User: The target is an ArsC family protein from Alphaproteobacteria, and the site combines a helical surface with a neighbouring strand. The binder is a nanobody, and both chains are numbered sequentially.

Target: MSMAATMKNNLTIYALKTCDSSKKAISSLRVAGHEVLVVDVRADGVSDDLLASWLALHGADVMINRKSTTWRNFDEATKAESPLALLRAHPTLMKRPVIVDGDHVHVGWGKDVQTAFSI

Starting nanobody: EVQLVESGGGLVQPGGSLTLSCAASGSISSFPLLAWYRQAPGKKRELVAGIYGNGSIAYMDSVKGRFTISRDNAKNSVYLQMNSLRAEDTAVYYCAALETHDKRMKYYWGQGTLVTVSS

Here is the predicted structure of the unmutated complex.
Amino acid sequence: MSMAATMKNNLTIYALKTCDSSKKAISSLRVAGHEVLVVDVRADGVSDDLLASWLALHGADVMINRKSTTWRNFDEATKAESPLALLRAHPTLMKRPVIVDGDHVHVGWGKDVQTAFSI
Amino acid sequence: EVQLVESGGGLVQPGGSLTLSCAASGSISSFPLLAWYRQAPGKKRELVAGIYGNGSIAYMDSVKGRFTISRDNAKNSVYLQMNSLRAEDTAVYYCAALETHDKRMKYYWGQGTLVTVSS
Repeated sequence: MSMAATMKNNLTIYALKTCDSSKKAISSLRVAGHEVLVVDVRADGVSDDLLASWLALHGADVMINRKSTTWRNFDEATKAESPLALLRAHPTLMKRPVIVDGDHVHVGWGKDVQTAFSI
Repeated sequence: EVQLVESGGGLVQPGGSLTLSCAASGSISSFPLLAWYRQAPGKKRELVAGIYGNGSIAYMDSVKGRFTISRDNAKNSVYLQMNSLRAEDTAVYYCAALETHDKRMKYYWGQGTLVTVSS
């Protein structure tokens, strides 16, 4: 019996419109029966308290996508700015998706995250 | 659990200075984020300044060079020195501490202290 696999949660997913991992996460979570609200981080923004908390919880190494073209184009002075300032100014730097389930915050759509949702 | 109590707010003229203090009921040395937020009427709560567990500090752009966050772990206290105050700095200021564990997060908030910048 997979009672956990059939439970319905209200999830908020922070993502960029064109991100394939985010699309897979959204589809999988909806098929599993979750109510999914999608926030486009470029269009809708992320509040300061959420950005600050995600940085504190997961760290800048997880939250900042240093493989992005945006990051690779920065000079060293810009890379040394605070992670919060970088993410506020450059939404494309944020690792995505960020999946918020109550007080739990998951980053990415790796196997660990999929397992947390029984997928 | 920690209780946070702010003090030091008040009425001040533009260009003036105030020091806000936040006394914690217990150790602050292990919190991943200690921060000051503010909220003006009809506006979203926004991060003013924060100290992360790794020692890095973040400021909102409009307060850089005017405000300084600091902490004294021996006194379990967090401070916000506010210089060159402007009318737009008028808000209720909240001290906050973020507790994290196992991808969960919880903010502890003070009750707030009012800062009014008016001629």

How should I read the comparisons?

Advisor: Each variant is made from the best design so far and compared with it. All structures and shifts in binding are computed, not measured.

User: Binder Thr100, in CDR3, rests against target Leu57. After changing Thr100 to Val, how well does the nanobody bind?

Advisor: About as well as before, by prediction, so Thr100 stays. Valine still meets Leu57, and its similar size and branching probably let it stand in. Elsewhere, binder Arg104 gains a salt bridge to target Asp103, while binder Lys103 loses a backbone hydrogen bond to target Val105.

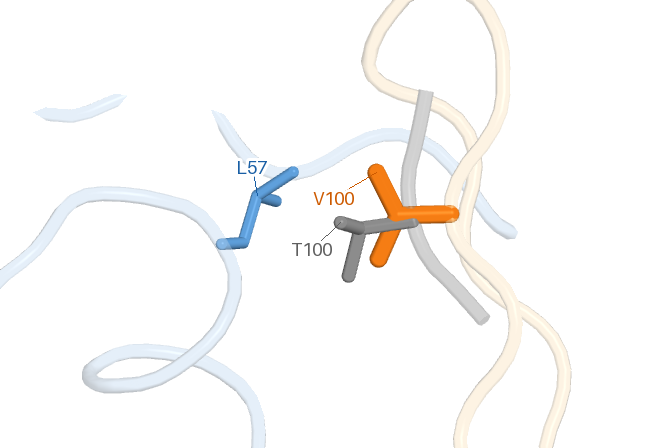
Thr100 to Val beside target Leu57, with the old side chain gray, the new one orange and the target blue. These views use one predicted model apiece and draw its polar contacts as dashes; some don't hold up in repeat predictions, and the text doesn't count them.

User: Binder Lys103 pairs its backbone with target Val105 and forms a salt bridge with target Asp112. Would the Lys103 to Phe variant be preferred?

Advisor: Yes, it is predicted to bind better and becomes the best design so far. Phenylalanine keeps the backbone pairing and trades the salt bridge for contact with target Leu57 and His58. Covering that patch may be worth more than an exposed charge pair. Binder Tyr37 and Arg104 also gain polar bonds to target Asp49 and Asp103 respectively, though binder Tyr107 loses contacts.

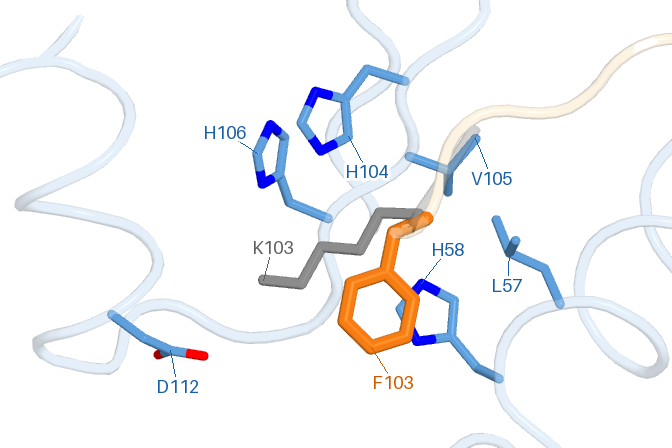
Lys103 to Phe, with target Leu57, His58, Val105 and Asp112.

User: Binder Phe103 now lies against target Leu57 and His58. True or false: Phe103 to Gln would boost affinity.

Advisor: False; predicted affinity goes down, and Phe103 is kept. Glutamine holds on to target His58 and Val105 and adds a hydrogen bond to target His106, but it leaves Leu57. The new bond apparently does not repay the loss of the ring's packing.

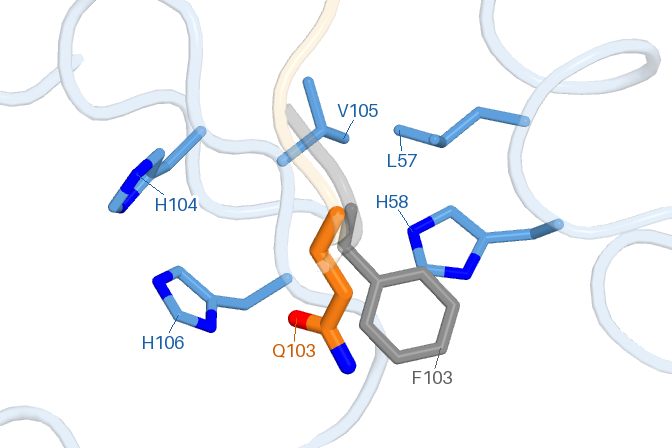
Phe103 to Gln, with target Leu57, His58, Val105 and His106.

User: Next to that phenylalanine, binder Arg104 bonds with target Asp103 and His104, while binder Tyr107 grazes target Asp49 and Ser53. How is binding after Phe103 to Leu, Arg104 to Lys and Tyr107 to Leu together?

Advisor: It is predicted to be far weaker, and none of the changes is kept. The variant has no reliable placement on the target. Losing two rings and arginine's versatile hydrogen bonding could all matter, but their effects cannot be separated.

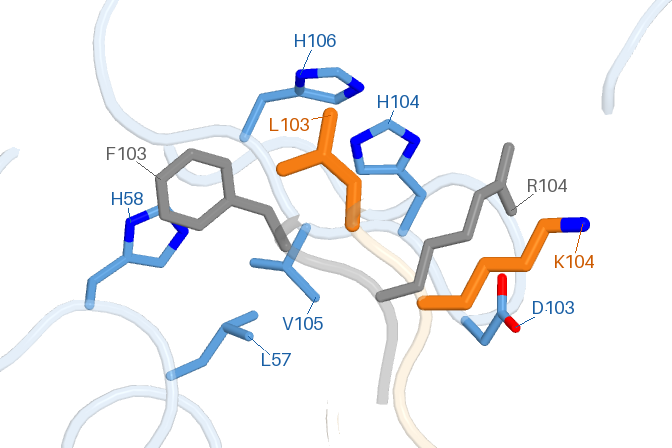
Phe103 to Leu and Arg104 to Lys, laid onto the earlier design's pose near target Leu57, His58, Asp103 and His104.

User: Binder Met105 sits against target Ser53 and Leu57, with its backbone bonded to target Asp103. Would Met105 to Gln be preferred over the best design so far?

Advisor: No, the methionine design is expected to bind far better and is retained. Glutamine keeps the backbone bond, hydrogen-bonds to Ser53 and touches target Val105, but loses Leu57, and contacts shift elsewhere. A polar amide is costly to strip of water, so this spot probably suits a nonpolar side chain.

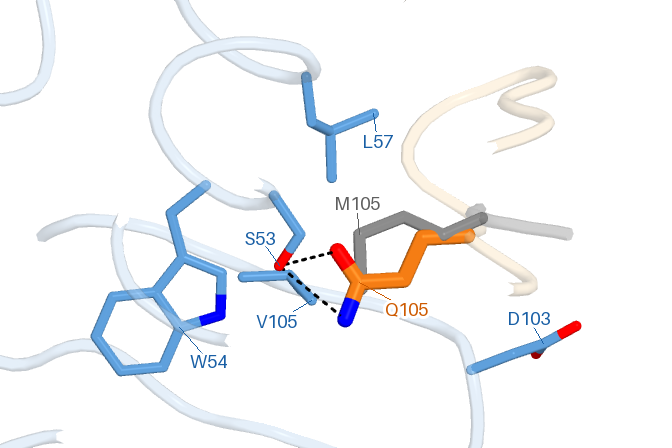
Met105 to Gln, with target Ser53, Trp54, Leu57, Asp103 and Val105.

User: In CDR1, binder Pro32 touches target Ala56. True or false: Pro32 to Ala would raise affinity.

Advisor: False; computed affinity falls, so the change is dropped. Alanine still touches Ala56, but among other shifts, binder Phe103 leaves target Leu57 and hydrogen bonds to target Asp49 and His104 disappear. The local contact does not explain the result, which may reflect how the loops settle.

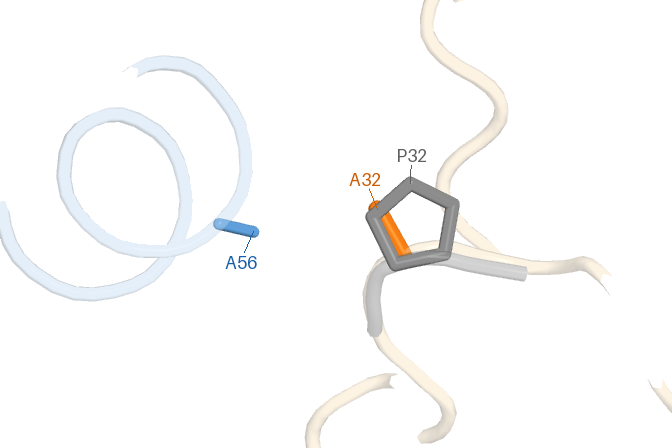
Pro32 to Ala beside target Ala56.

User: Binder Tyr52, in CDR2, covers target Ala52, Leu55 and Ala56 and hydrogen-bonds to the backbone of that Ala52. Binder Thr100 meets target Leu57, and binder Arg104 holds target Asp103 and His104. How does a variant with Tyr52 to Ala, Thr100 to Ser and Arg104 to Lys fare?

Advisor: Its predicted binding is far worse, so it is set aside. No dependable bound structure emerges. All three side chains shrink, which plausibly removes too much contact, but no single change can be blamed.

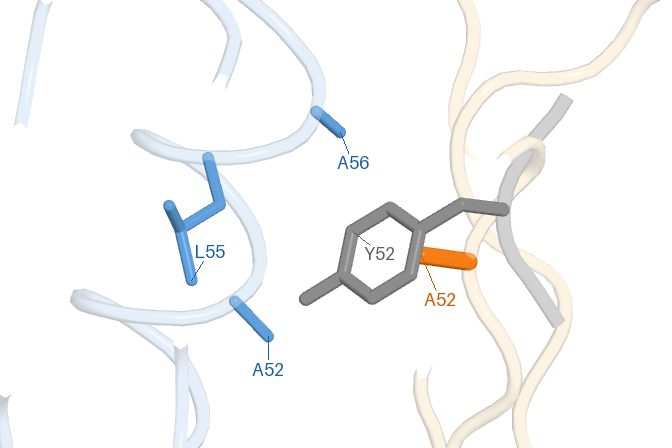
Binder Tyr52 to Ala, with target Ala52, Leu55 and Ala56.

User: Binder Leu98, in CDR3, presses on target Ser53. Would Leu98 to Tyr engage the target better?

Advisor: No, the predictions strongly favor leucine, which stays. The tyrosine variant cannot be placed with confidence, so its contacts are unknown. A large, rigid ring may simply not fit against the helix here.

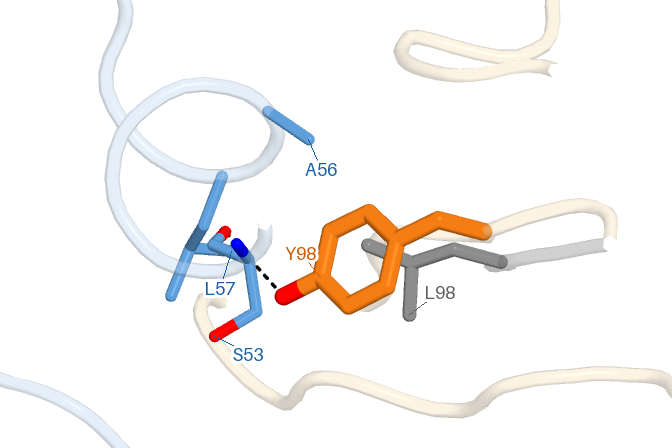
Leu98 to Tyr, with target Ser53, Ala56 and Leu57.

User: Binder Leu33 and Thr100 contact target Ala52 and Leu57 respectively, and binder Tyr107 skims target Asp49 and Ser53. True or false: combining Leu33 to Val, Thr100 to Leu and Tyr107 to Glu would boost affinity.

Advisor: False; predicted affinity drops sharply, and all three are discarded. How this variant would sit is uncertain. Glutamate might repel Asp49, and the other changes might spoil the fit, but none is isolated here.

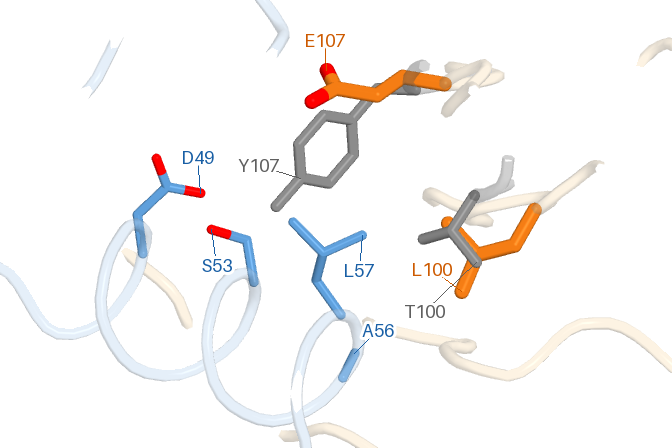
Tyr107 to Glu and Thr100 to Leu, laid onto the earlier design's pose near target Asp49, Ser53, Ala56 and Leu57.

User: Binder Ala58, in CDR2, touches target Leu84. After Ala58 to Asp, how well does the nanobody bind?

Advisor: Better than before, by prediction, making this the best design so far. Aspartate keeps the Leu84 contact and accepts a hydrogen bond from target Ser82, which alanine's methyl group cannot do. That probably outweighs the loss of binder Tyr52's hydrogen bond to the backbone of target Ala52.

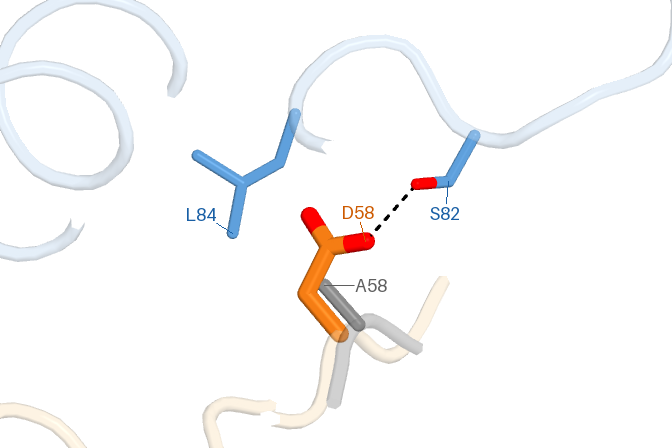
Ala58 to Asp, with target Ser82 and Leu84.

User: The backbone of neighbouring binder Tyr59 hydrogen-bonds to target Arg88. Would the Tyr59 to Asn variant be preferred?

Advisor: No; neither is predicted to bind better, so Tyr59 remains. Asparagine makes no lasting contact with the target, which suggests that the ring and that backbone bond contribute little.

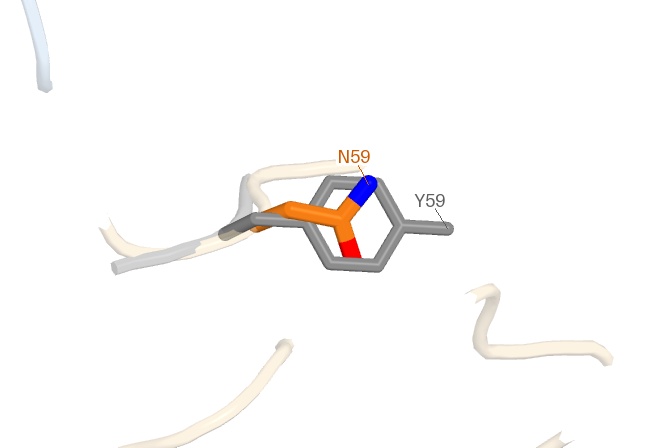
Tyr59 to Asn, with no target residue close enough to draw.

User: Binder Leu33, in CDR1, leans on target Ala52. True or false: Leu33 to Ile alone would increase affinity.

Advisor: False; modelled affinity is far lower, and leucine is kept. Isoleucine touches target Ala52 and Ala56, and binder Tyr107 gains contacts, but binder Tyr52 loses its packing across target Ala52, Leu55 and Ala56. Branching nearer the backbone may push that ring off the helix.

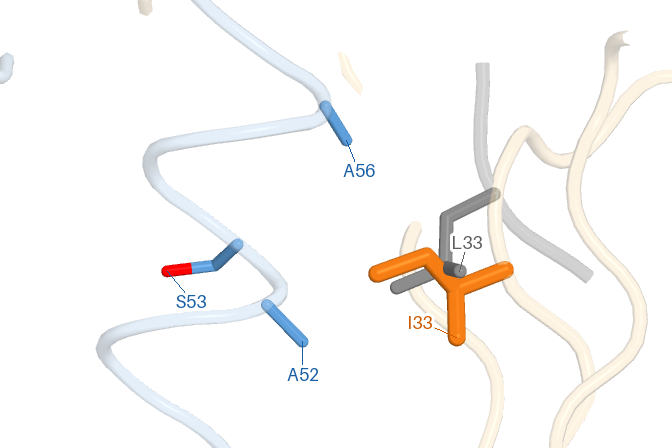
Leu33 to Ile, with target Ala52, Ser53 and Ala56.

User: Binder Tyr52 spans target Ala52, Leu55 and Ala56 in the best design so far. How is binding after Tyr52 to Leu?

Advisor: It is expected to be far weaker, so tyrosine stays. Leucine reaches target Leu55 and Ala56 but misses target Ala52. A broad ring seems to cover this surface better, and a new salt bridge from binder Asp58 to target Arg88 does not compensate.

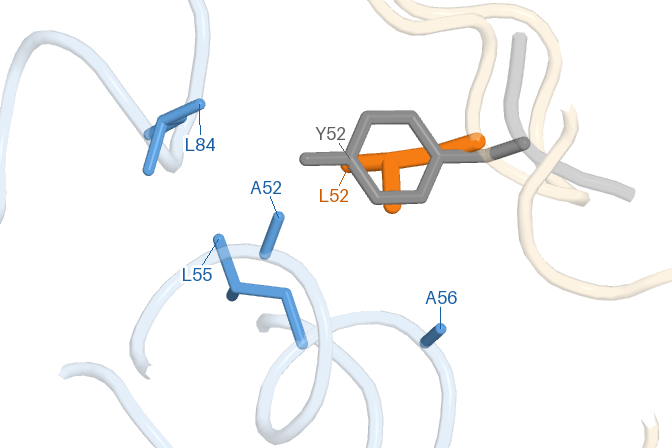
Binder Tyr52 to Leu, with target Ala52, Leu55, Ala56 and Leu84.

User: Binder Thr100 still rests on target Leu57. Would Thr100 to Met be preferred?

Advisor: No, the threonine design is predicted to bind far better and is retained. Methionine also touches Leu57, but binder Phe103 loses its backbone bond to target Val105, and binder Met105 shifts its packing from target Ser53 to target Asp103. Since valine is tolerated, the likely problem is a longer side chain disturbing CDR3.

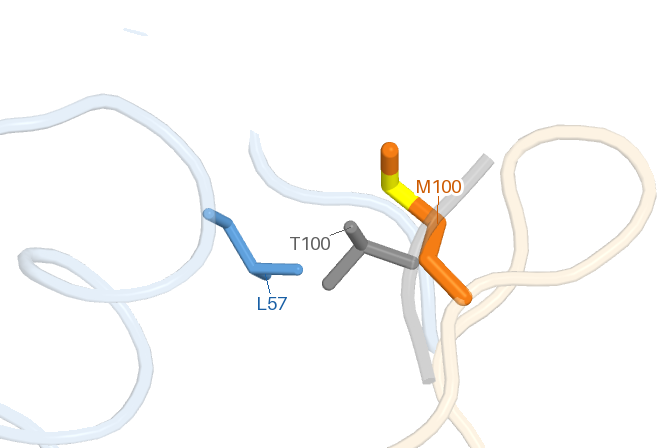
Thr100 to Met beside target Leu57.

User: Binder Asp102, in CDR3, only brushes target His104. True or false: Asp102 to Gly would boost affinity.

Advisor: True, predicted affinity goes up, and this becomes the best design so far. Glycine lightly touches target Leu57, and binder Tyr107 settles against target Ser53. These contacts explain little. Glycine may ease the loop's turn, or removing the charge may help.

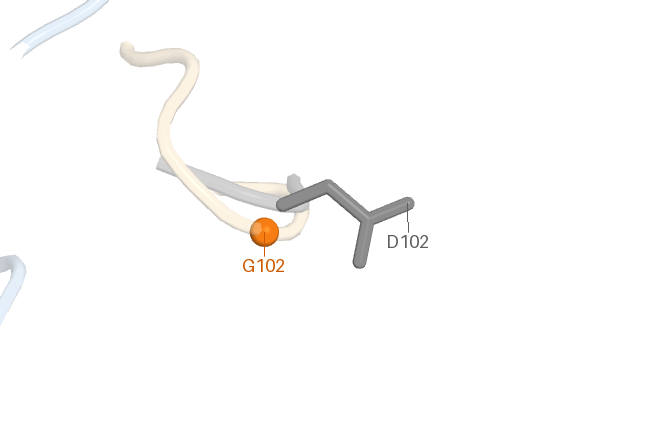
Asp102 to Gly, with no target residue near enough to show.

User: Binder Pro32 touches target Ala56, binder His101 has no stable contact, and binder Phe103 now lies against target His58 and His106 while pairing with target Val105. After Pro32 to Gly, His101 to Ser and Phe103 to Thr, how well does the nanobody bind?

Advisor: It is predicted to bind better, and all three changes are carried forward. Binder Thr103 keeps the Val105 pairing and His106 contact and adds a hydrogen bond to target His104. Binder Gly32 and Ser101 just graze target Ala56 and Leu57 respectively, and some contacts go, including binder Leu33's with target Ala52. Threonine's taste for strand conformations may help, but the gain belongs to the combination.

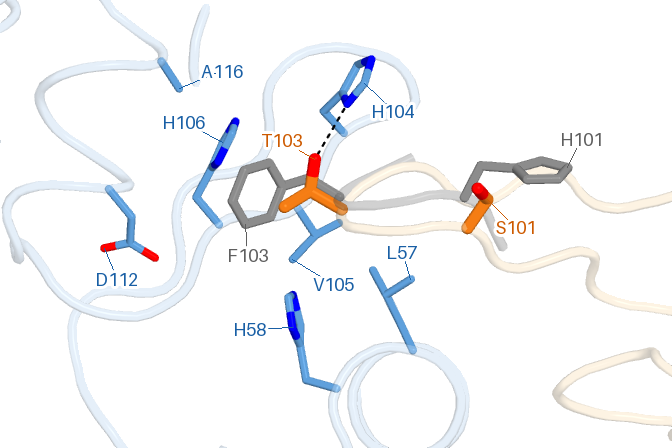
Phe103 to Thr and His101 to Ser, with target Leu57, His58, His104, Val105 and His106.

User: Which design is best overall?

Advisor: That last variant, which has a confidently modelled interface and is predicted to bind far better than the start. It carries Pro32 to Gly, Ala58 to Asp, His101 to Ser, Asp102 to Gly and Lys103 to Thr.

Final nanobody: EVQLVESGGGLVQPGGSLTLSCAASGSISSFGLLAWYRQAPGKKRELVAGIYGNGSIDYMDSVKGRFTISRDNAKNSVYLQMNSLRAEDTAVYYCAALETSGTRMKYYWGQGTLVTVSS

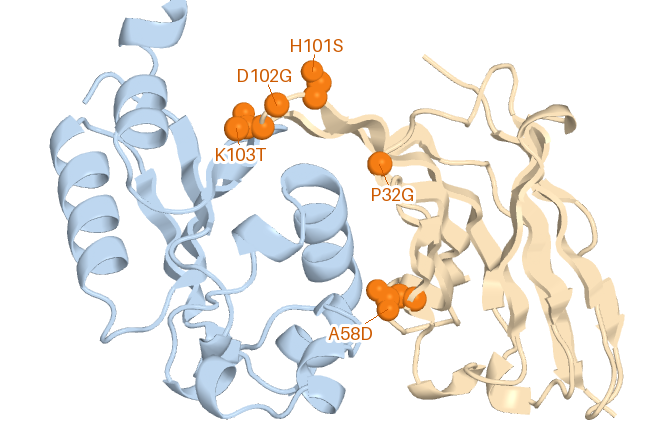
The whole final complex, with the target pale blue, the binder pale orange and side chains that differ from the start as orange spheres.

User: What does this target want from a binder?

Advisor: Along the target helix from Asp48 to Leu57, the predictions favor closely fitted packing: an aromatic ring at binder position 52, leucine at 98, a compact threonine or valine at 100 and nonpolar methionine at 105. Binder Tyr37, Leu47 and Tyr107 extend that surface.

At the target strand, they favor a CDR3 whose positions 103 and 105 pair backbones with target Val105 and Asp103, while binder Arg104 forms a salt bridge to that aspartate. Glycine suits binder position 102, and 103 takes phenylalanine or, alongside Gly32 and Ser101, threonine. Elsewhere, binder Asp58 supplies a hydrogen bond to target Ser82, and binder Asp61 pairs with target Arg88.

The predictions disfavor a bulky ring at binder position 98, a long side chain at 100, a polar amide at 105, loss of the ring at 52 and isoleucine at 33. They also caution against single changes that gain a polar bond at the expense of packing on the helix.